# A nanobody against a GIY-YIG nuclease family protein

The target is a GIY-YIG nuclease family protein from Bacteroidota.

Target sequence: MRQYNFFTYILTNHDRTVLYTGVTKDLEIRLIQHYFGSDNKDSFTAKYKCFYLVWFERHQYVQHAIDKEKQIKGLSRNKKIAMIEAENKNWTFLNKEIMEWPPIDPRADSSLRSE

Starting nanobody, numbered sequentially rather than by an antibody scheme: EVQLVESGGGLVQAGDSLRLSCTASGRTFGIHFMAWFRQAPGKEREFVSVISLIKDKTDYADSVRGRFSISADSAKNTVYLQMNSLKPEDTAVYYCAVSTSLVSPGLSAEEKYDHWGQGTQVTVSS

A model of the two together, with the target as the first chain:
């Protein structure tokens, strides 16, 4: 299942005023990266603290996920809101549907030692 | 739209095994969960098993836990149900269903499944 699970996703900040659209092959790892800023401290998600998942769509092929991302980025803000609310009316943070939240810092996790 | 095609049903004796498969085709974007349900004659349709394509997690009805195993091939949008140690009580039409929900459907949440197959008959004789 690994190589054929690609995700288009939308994050928001705590107050739900800023939206970020992305694509990933591993949504759990990507949420961890956004939360700890490990990929880029100057990134949009680090700057605006967009850590909270409000929408996602699984795709079998990476090009389908990329095409959906382009479609979403071309939408007006009101159309993005309508799309999110069609499946997530209450703007519930969906991070717990993907993983334990908040995440444990992977560099501090002692279970990554031997055994 | 989305089409679901089940296969692998048939007539077997108690104690035998069968493997069902279901392939989703058409507009398959956003399939997050795939599940099996079954309906015996004169009874309501009941949950059998579900697999999350998001987290690769499975769940089962108590009546089949330990005997049935669900798996998926995401490259083919195909879900399988391996049915071992079959009993006459397992006789039913087995339906494949998919969900595009952002949250896991509950075990009895039939209404959370967006598309359904036509079913495949499984008959277990004593």
């Amino acid at each position: 299942m690994r190589q054929y699970n690609f995700f288009t996703y939308i994050l928001t900040n705590h107050d739900r005023t800023v939206l970020y659209t992305g694509v990933t092959k591993d949504l759990e790892i990507r949420l961890i990266q956004h939360y700890f800023g490990s990929d880029n401290k100057d990134s949009f998600t680090a700057k605006y603290k967009c850590f909270y998942l409000v929408w996602f769509e699984r795709h079998q092929y990476v090009q389908h996920a990329i095409d959906k991302e382009k479609q979403i980025k071309g939408l007006s803000r009101n159309k993005k809101i309508a799309m999110i609310e069609a499946e997530n009316k209450n703007w519930t943070f969906l991070n717990k549907e993907i993983m334990e939240w908040p995440p444990i810092d992977p560099r501090a996790d002692s279970s990554l030692r031997s055994e | 739209e989305v089409q679901l095609v089940e296969s692998g049903g048939g007539l077997v004796q108690a104690g035998d095994s069968l493997r069902l498969s279901c392939t989703a085709s058409g507009r398959t974007f956003g399939i997050h969960f795939m599940a099996w349900f079954r309906q015996a004659p004169g009874k309501e349709r009941e949950f059998v098993s579900v697999i999350s394509l998001i987290k690769d997690k499975t769940d089962y009805a108590d009546s089949v836990r330990g005997r049935f195993s669900i798996s998926a091939d995401s490259a083919k949008n195909t879900v399988y149900l391996q049915m071992n140690s079959l009993k006459p009580e397992d006789t039913a039409v087995y339906y494949c269903a998919v969900s595009t929900s952002l949250v896991s459907p509950g075990l009895s949440a039939e209404e959370k499944y967006d598309h359904w197959g036509q079913g495949t008959q499984v008959t277990v004789s004593s």

All structures and binding outcomes here are predictions, with no affinity measurements behind them.

## CDR1 along the target strand at Arg58

The first mutant, G30N, is a much poorer predicted binder than the starting design, which remains the incumbent. Binder Gly30 forms a backbone-to-backbone hydrogen bond with target Arg58, whereas Asn30 finds no lasting partner. Binder His32 also loses its bond to that target backbone, and binder Phe29 leaves target His59 and His64. A side chain here seems to disturb the whole stretch of loop.

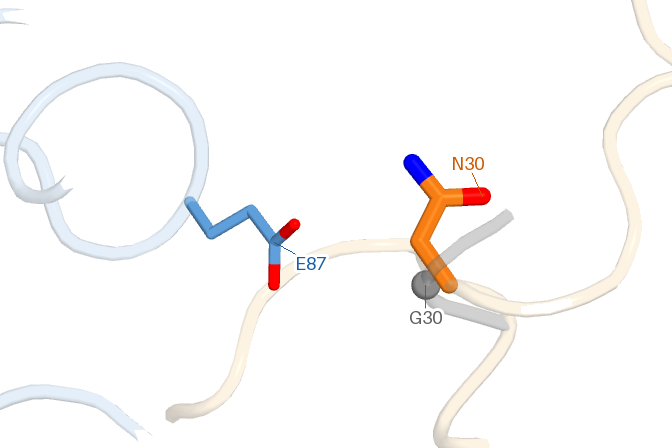
G30N near target Glu87, with the old binder laid onto the new pose, the old residue in gray, the new in orange and the target in blue. In every panel, a dashed line is a polar contact in that particular model; some don't hold up in repeat predictions, and the text doesn't count them.

With G30S, the modelled interaction also gets much weaker, and the starting design stays. The nanobody shifts, leaving Ser30 only grazing target Glu87. New contacts form with target Glu87 and Thr92, but binder Phe29 loses both histidines and binder Ile31 its backbone bond to target Arg58. Since even serine is costly, the loop probably depends on glycine's minimal size or unusual backbone freedom.

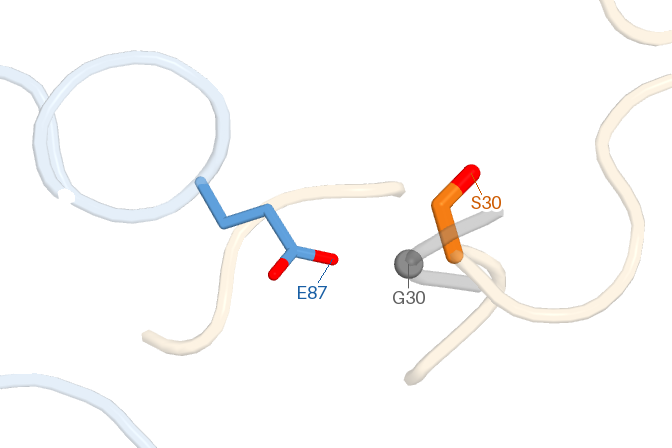
G30S near target Glu87, with the old binder superimposed on the new pose.

## Around target Phe56 and the two histidines

L102R, in CDR3, has a positive predicted effect and gives a new incumbent. Binder Leu102 rests against target Trp55, Phe56, Glu87 and Leu94. Arginine keeps the three hydrophobic partners while adding a salt bridge to Glu87 and a hydrogen bond to the Phe56 backbone. Its greasy stem and charged tip appear to suit this mixed surface, although binder Ile54 loses touch with target Phe7.

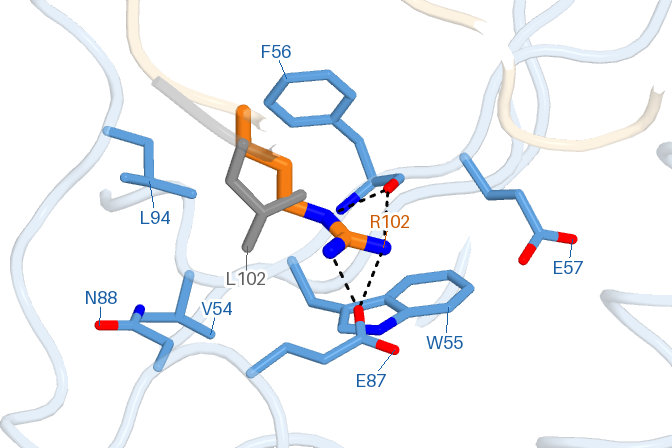
L102R among target Trp55, Phe56, Glu87 and Leu94.

The CDR2 mutant I54Y is a poorer predicted binder than the incumbent and is set aside. Binder Ile54 touches only target Phe56, while tyrosine also reaches target Phe7 and Ile98. Next door, however, binder Leu53 loses its backbone hydrogen bond to target Asn5. Making room for the ring may cost more than the extra packing returns.

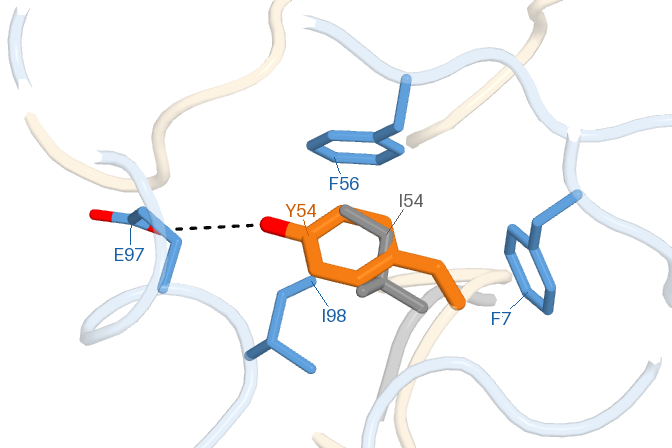
I54Y beside target Phe7, Phe56, Glu97 and Ile98.

With F29D, in CDR1, the modelled interaction gets stronger, and the change joins L102R in the incumbent. Binder Phe29 by now leans only on target His59. Aspartate lies against both His59 and His64 and hydrogen-bonds to each, probably satisfying polar ring atoms that phenylalanine cannot. Binder Lys55 also gains a bond to the backbone of target Lys96.

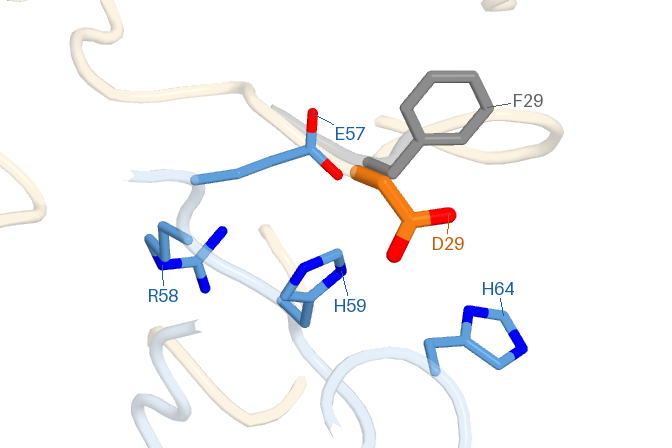
F29D with target Glu57, Arg58, His59 and His64.

I54Y returns on this new incumbent, where its predicted effect is neutral, and it is not kept. Tyrosine again extends the contact from target Phe56 to Phe7 and Ile98, while binder Lys55 trades target Lys96 for a hydrogen bond and salt bridge with target Glu97. This time the bond to target Asn5 is not lost, which may explain the milder result.

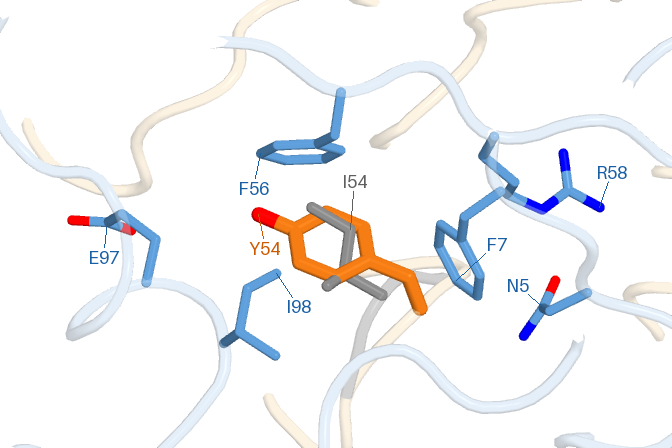
I54Y amid target Asn5, Phe7, Phe56, Glu97 and Ile98.

The predicted effect of R102I is negative, so arginine stays. Isoleucine touches target Phe56, Glu87 and Leu94, but gives up target Trp55, the salt bridge and the bond to the Phe56 backbone. Together with the original leucine, it suggests that hydrocarbon alone meets only part of this site's needs.

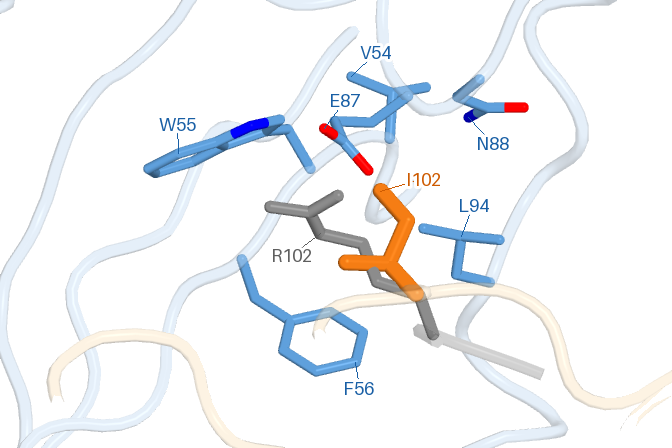
R102I with target Trp55, Phe56, Glu87 and Leu94.

## Polar contacts at target Asn5, Arg58, His59 and Glu97

L53Q leaves the modelled interaction about as strong as before, and the incumbent stands. Glutamine loses the contact that binder Leu53 makes with target Arg58 but keeps the hydrogen bond to target Asn5. That bond comes from the binder's backbone, which may be why the side chain can change with little consequence.

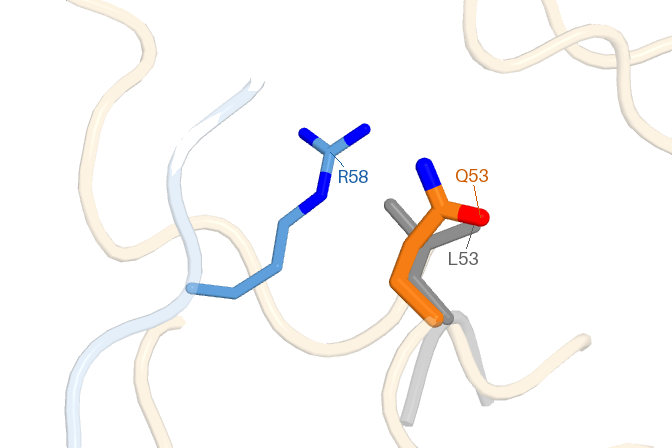
L53Q next to target Arg58.

D29N is a comparable predicted binder and does not displace the incumbent. Where aspartate engages both target histidines, asparagine touches and hydrogen-bonds to His59 alone. Elsewhere, binder framework residue Ser74 picks up target Tyr4 and Gln60, while binder Lys55 and Asn77 shed contacts. Neither the negative charge nor the bond to target His64 appears essential.

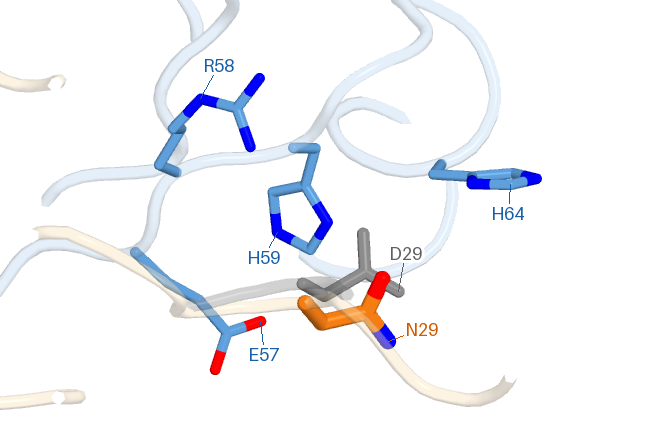
D29N near target His59 and His64.

The double mutant I31N+S104G is a poorer predicted binder, and neither change is carried forward. Binder Ile31 bonds through its backbone to target Arg58, which Asn31 merely brushes. In CDR3, Gly104 keeps a backbone bond to target Glu97 but lacks the hydroxyl through which Ser104 also bonds to it. Binder Lys55, Ala75 and Asn77 lose hydrogen bonds as well. Either change could be responsible, since neither is tried alone.

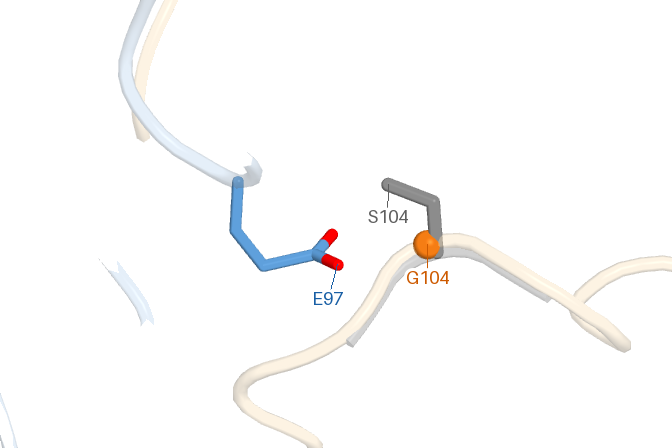
The S104G change beside target Glu97.

With D29K the modelled interaction gets weaker, and aspartate is retained. Lysine still lies against target His59 but hydrogen-bonds to neither histidine. Its length may carry the amine past them, or its positive charge may be unwelcome there. Like phenylalanine, it offers contact without a polar match.

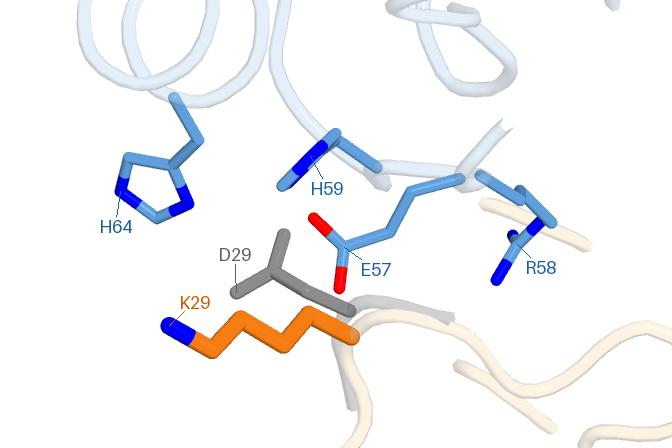
D29K with target Arg58, His59 and His64.

## The hydrophobic patch and its polar neighbours

I54L+V103R has a positive predicted effect, and both changes enter the incumbent. Binder Leu54 reaches target Phe7 and Ile98 in addition to Phe56. Binder Arg103 forms a salt bridge with target Glu97, which valine only touched, and the adjacent Arg102 gains packing and a backbone bond with target Glu87. Both changes make chemical sense, but their contributions cannot be separated. Tyrosine at binder position 54 reached the same hydrophobic partners without benefit, so wider contact alone does not establish leucine's value.

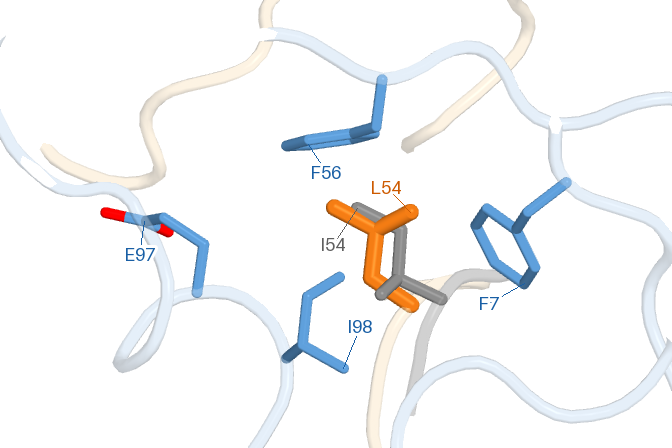
The I54L change among target Phe7, Phe56, Glu97 and Ile98.

The predicted effect of D29S is neutral, and the incumbent keeps aspartate. Serine lets go of target His64 but still touches and hydrogen-bonds to target His59, much as asparagine did. A short polar side chain that bonds to His59 thus seems sufficient.

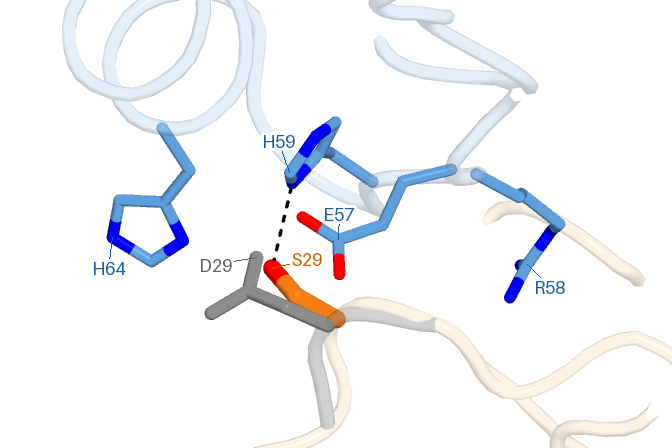
D29S near target His59 and His64.

D29N+R102I is a much poorer predicted binder and is discarded. Binder Asn29 now rests on target His59 with no hydrogen bond to either histidine. Binder Ile102 contacts target Phe56, Glu87, Asn88 and Leu94, but loses Trp55 and all of arginine's polar bonds. On the previous incumbent, D29N alone was neutral and R102I alone was negative, which points to isoleucine as one cause. The larger loss here may come from loosening two loops at once, though the background also differs.

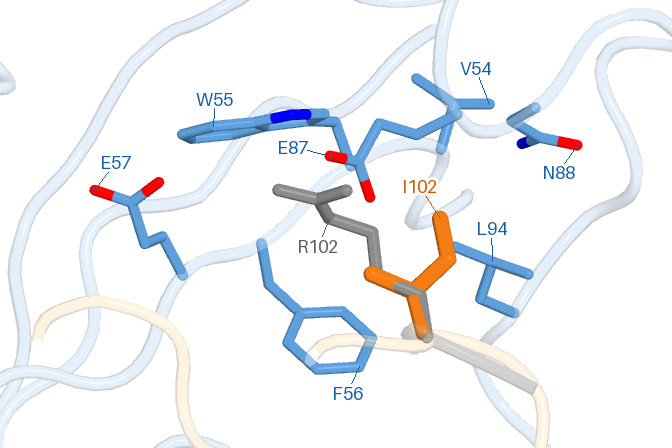
The R102I change with target Trp55, Phe56, Glu87, Asn88 and Leu94.

With R102K, the modelled interaction is essentially unchanged in strength, and the incumbent remains. Lysine lacks arginine's extra packing and backbone bond with target Glu87. It nevertheless preserves the salt bridge, the bond to the target Phe56 backbone and the contacts with target Trp55, Phe56 and Leu94. What seems to matter is a long side chain ending in a positive charge.

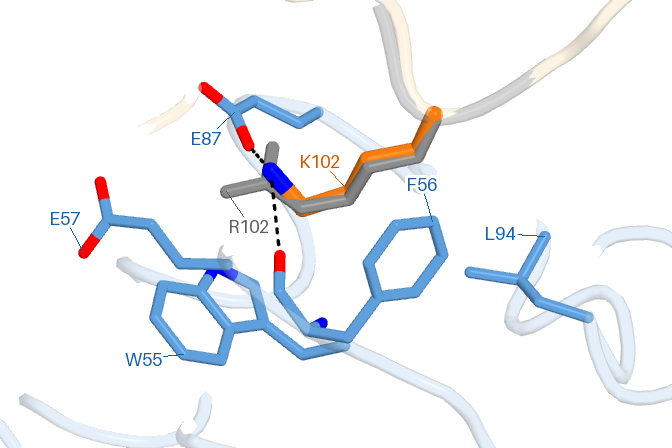
R102K among target Trp55, Phe56, Glu87 and Leu94.

## The interface as a whole

The best design overall is F29D+I54L+L102R+V103R. It is a much better predicted binder than the starting nanobody, and its interface is modelled with confidence.

Final sequence: EVQLVESGGGLVQAGDSLRLSCTASGRTDGIHFMAWFRQAPGKEREFVSVISLLKDKTDYADSVRGRFSISADSAKNTVYLQMNSLKPEDTAVYYCAVSTSRRSPGLSAEEKYDHWGQGTQVTVSS

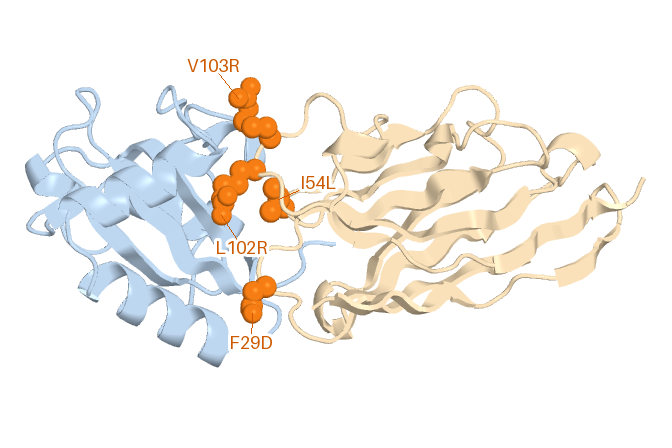
The whole final complex, with the target in pale blue, the binder in pale orange and side chains that differ from the start as orange spheres.

The predictions favor a binder that holds CDR1 close against the target strand at Arg58, using the backbone of Gly30 and Ile31 together with His32. At binder position 29 they favor a short hydrogen-bonding side chain facing target His59. Aspartate also reaches target His64, but asparagine and serine do about as well as single changes.

In CDR3, they favor arginine or lysine at binder position 102, able to lie along target Trp55, Phe56 and Leu94 while pairing with Glu87. Binder Leu54, on target Phe7, Phe56 and Ile98, and binder Arg103, opposite target Glu97, are supported only as a pair. Binder position 53 accepts either leucine or glutamine.

The predictions argue against replacing binder Gly30, even with serine, against phenylalanine or lysine at 29, and against leucine or isoleucine at 102. Tyrosine at 54 is neutral at best, and I31N+S104G is unfavorable in combination. Overall, they favor preserving the backbone hydrogen bonds and choosing side chains that satisfy the target's polar groups as well as covering its surface.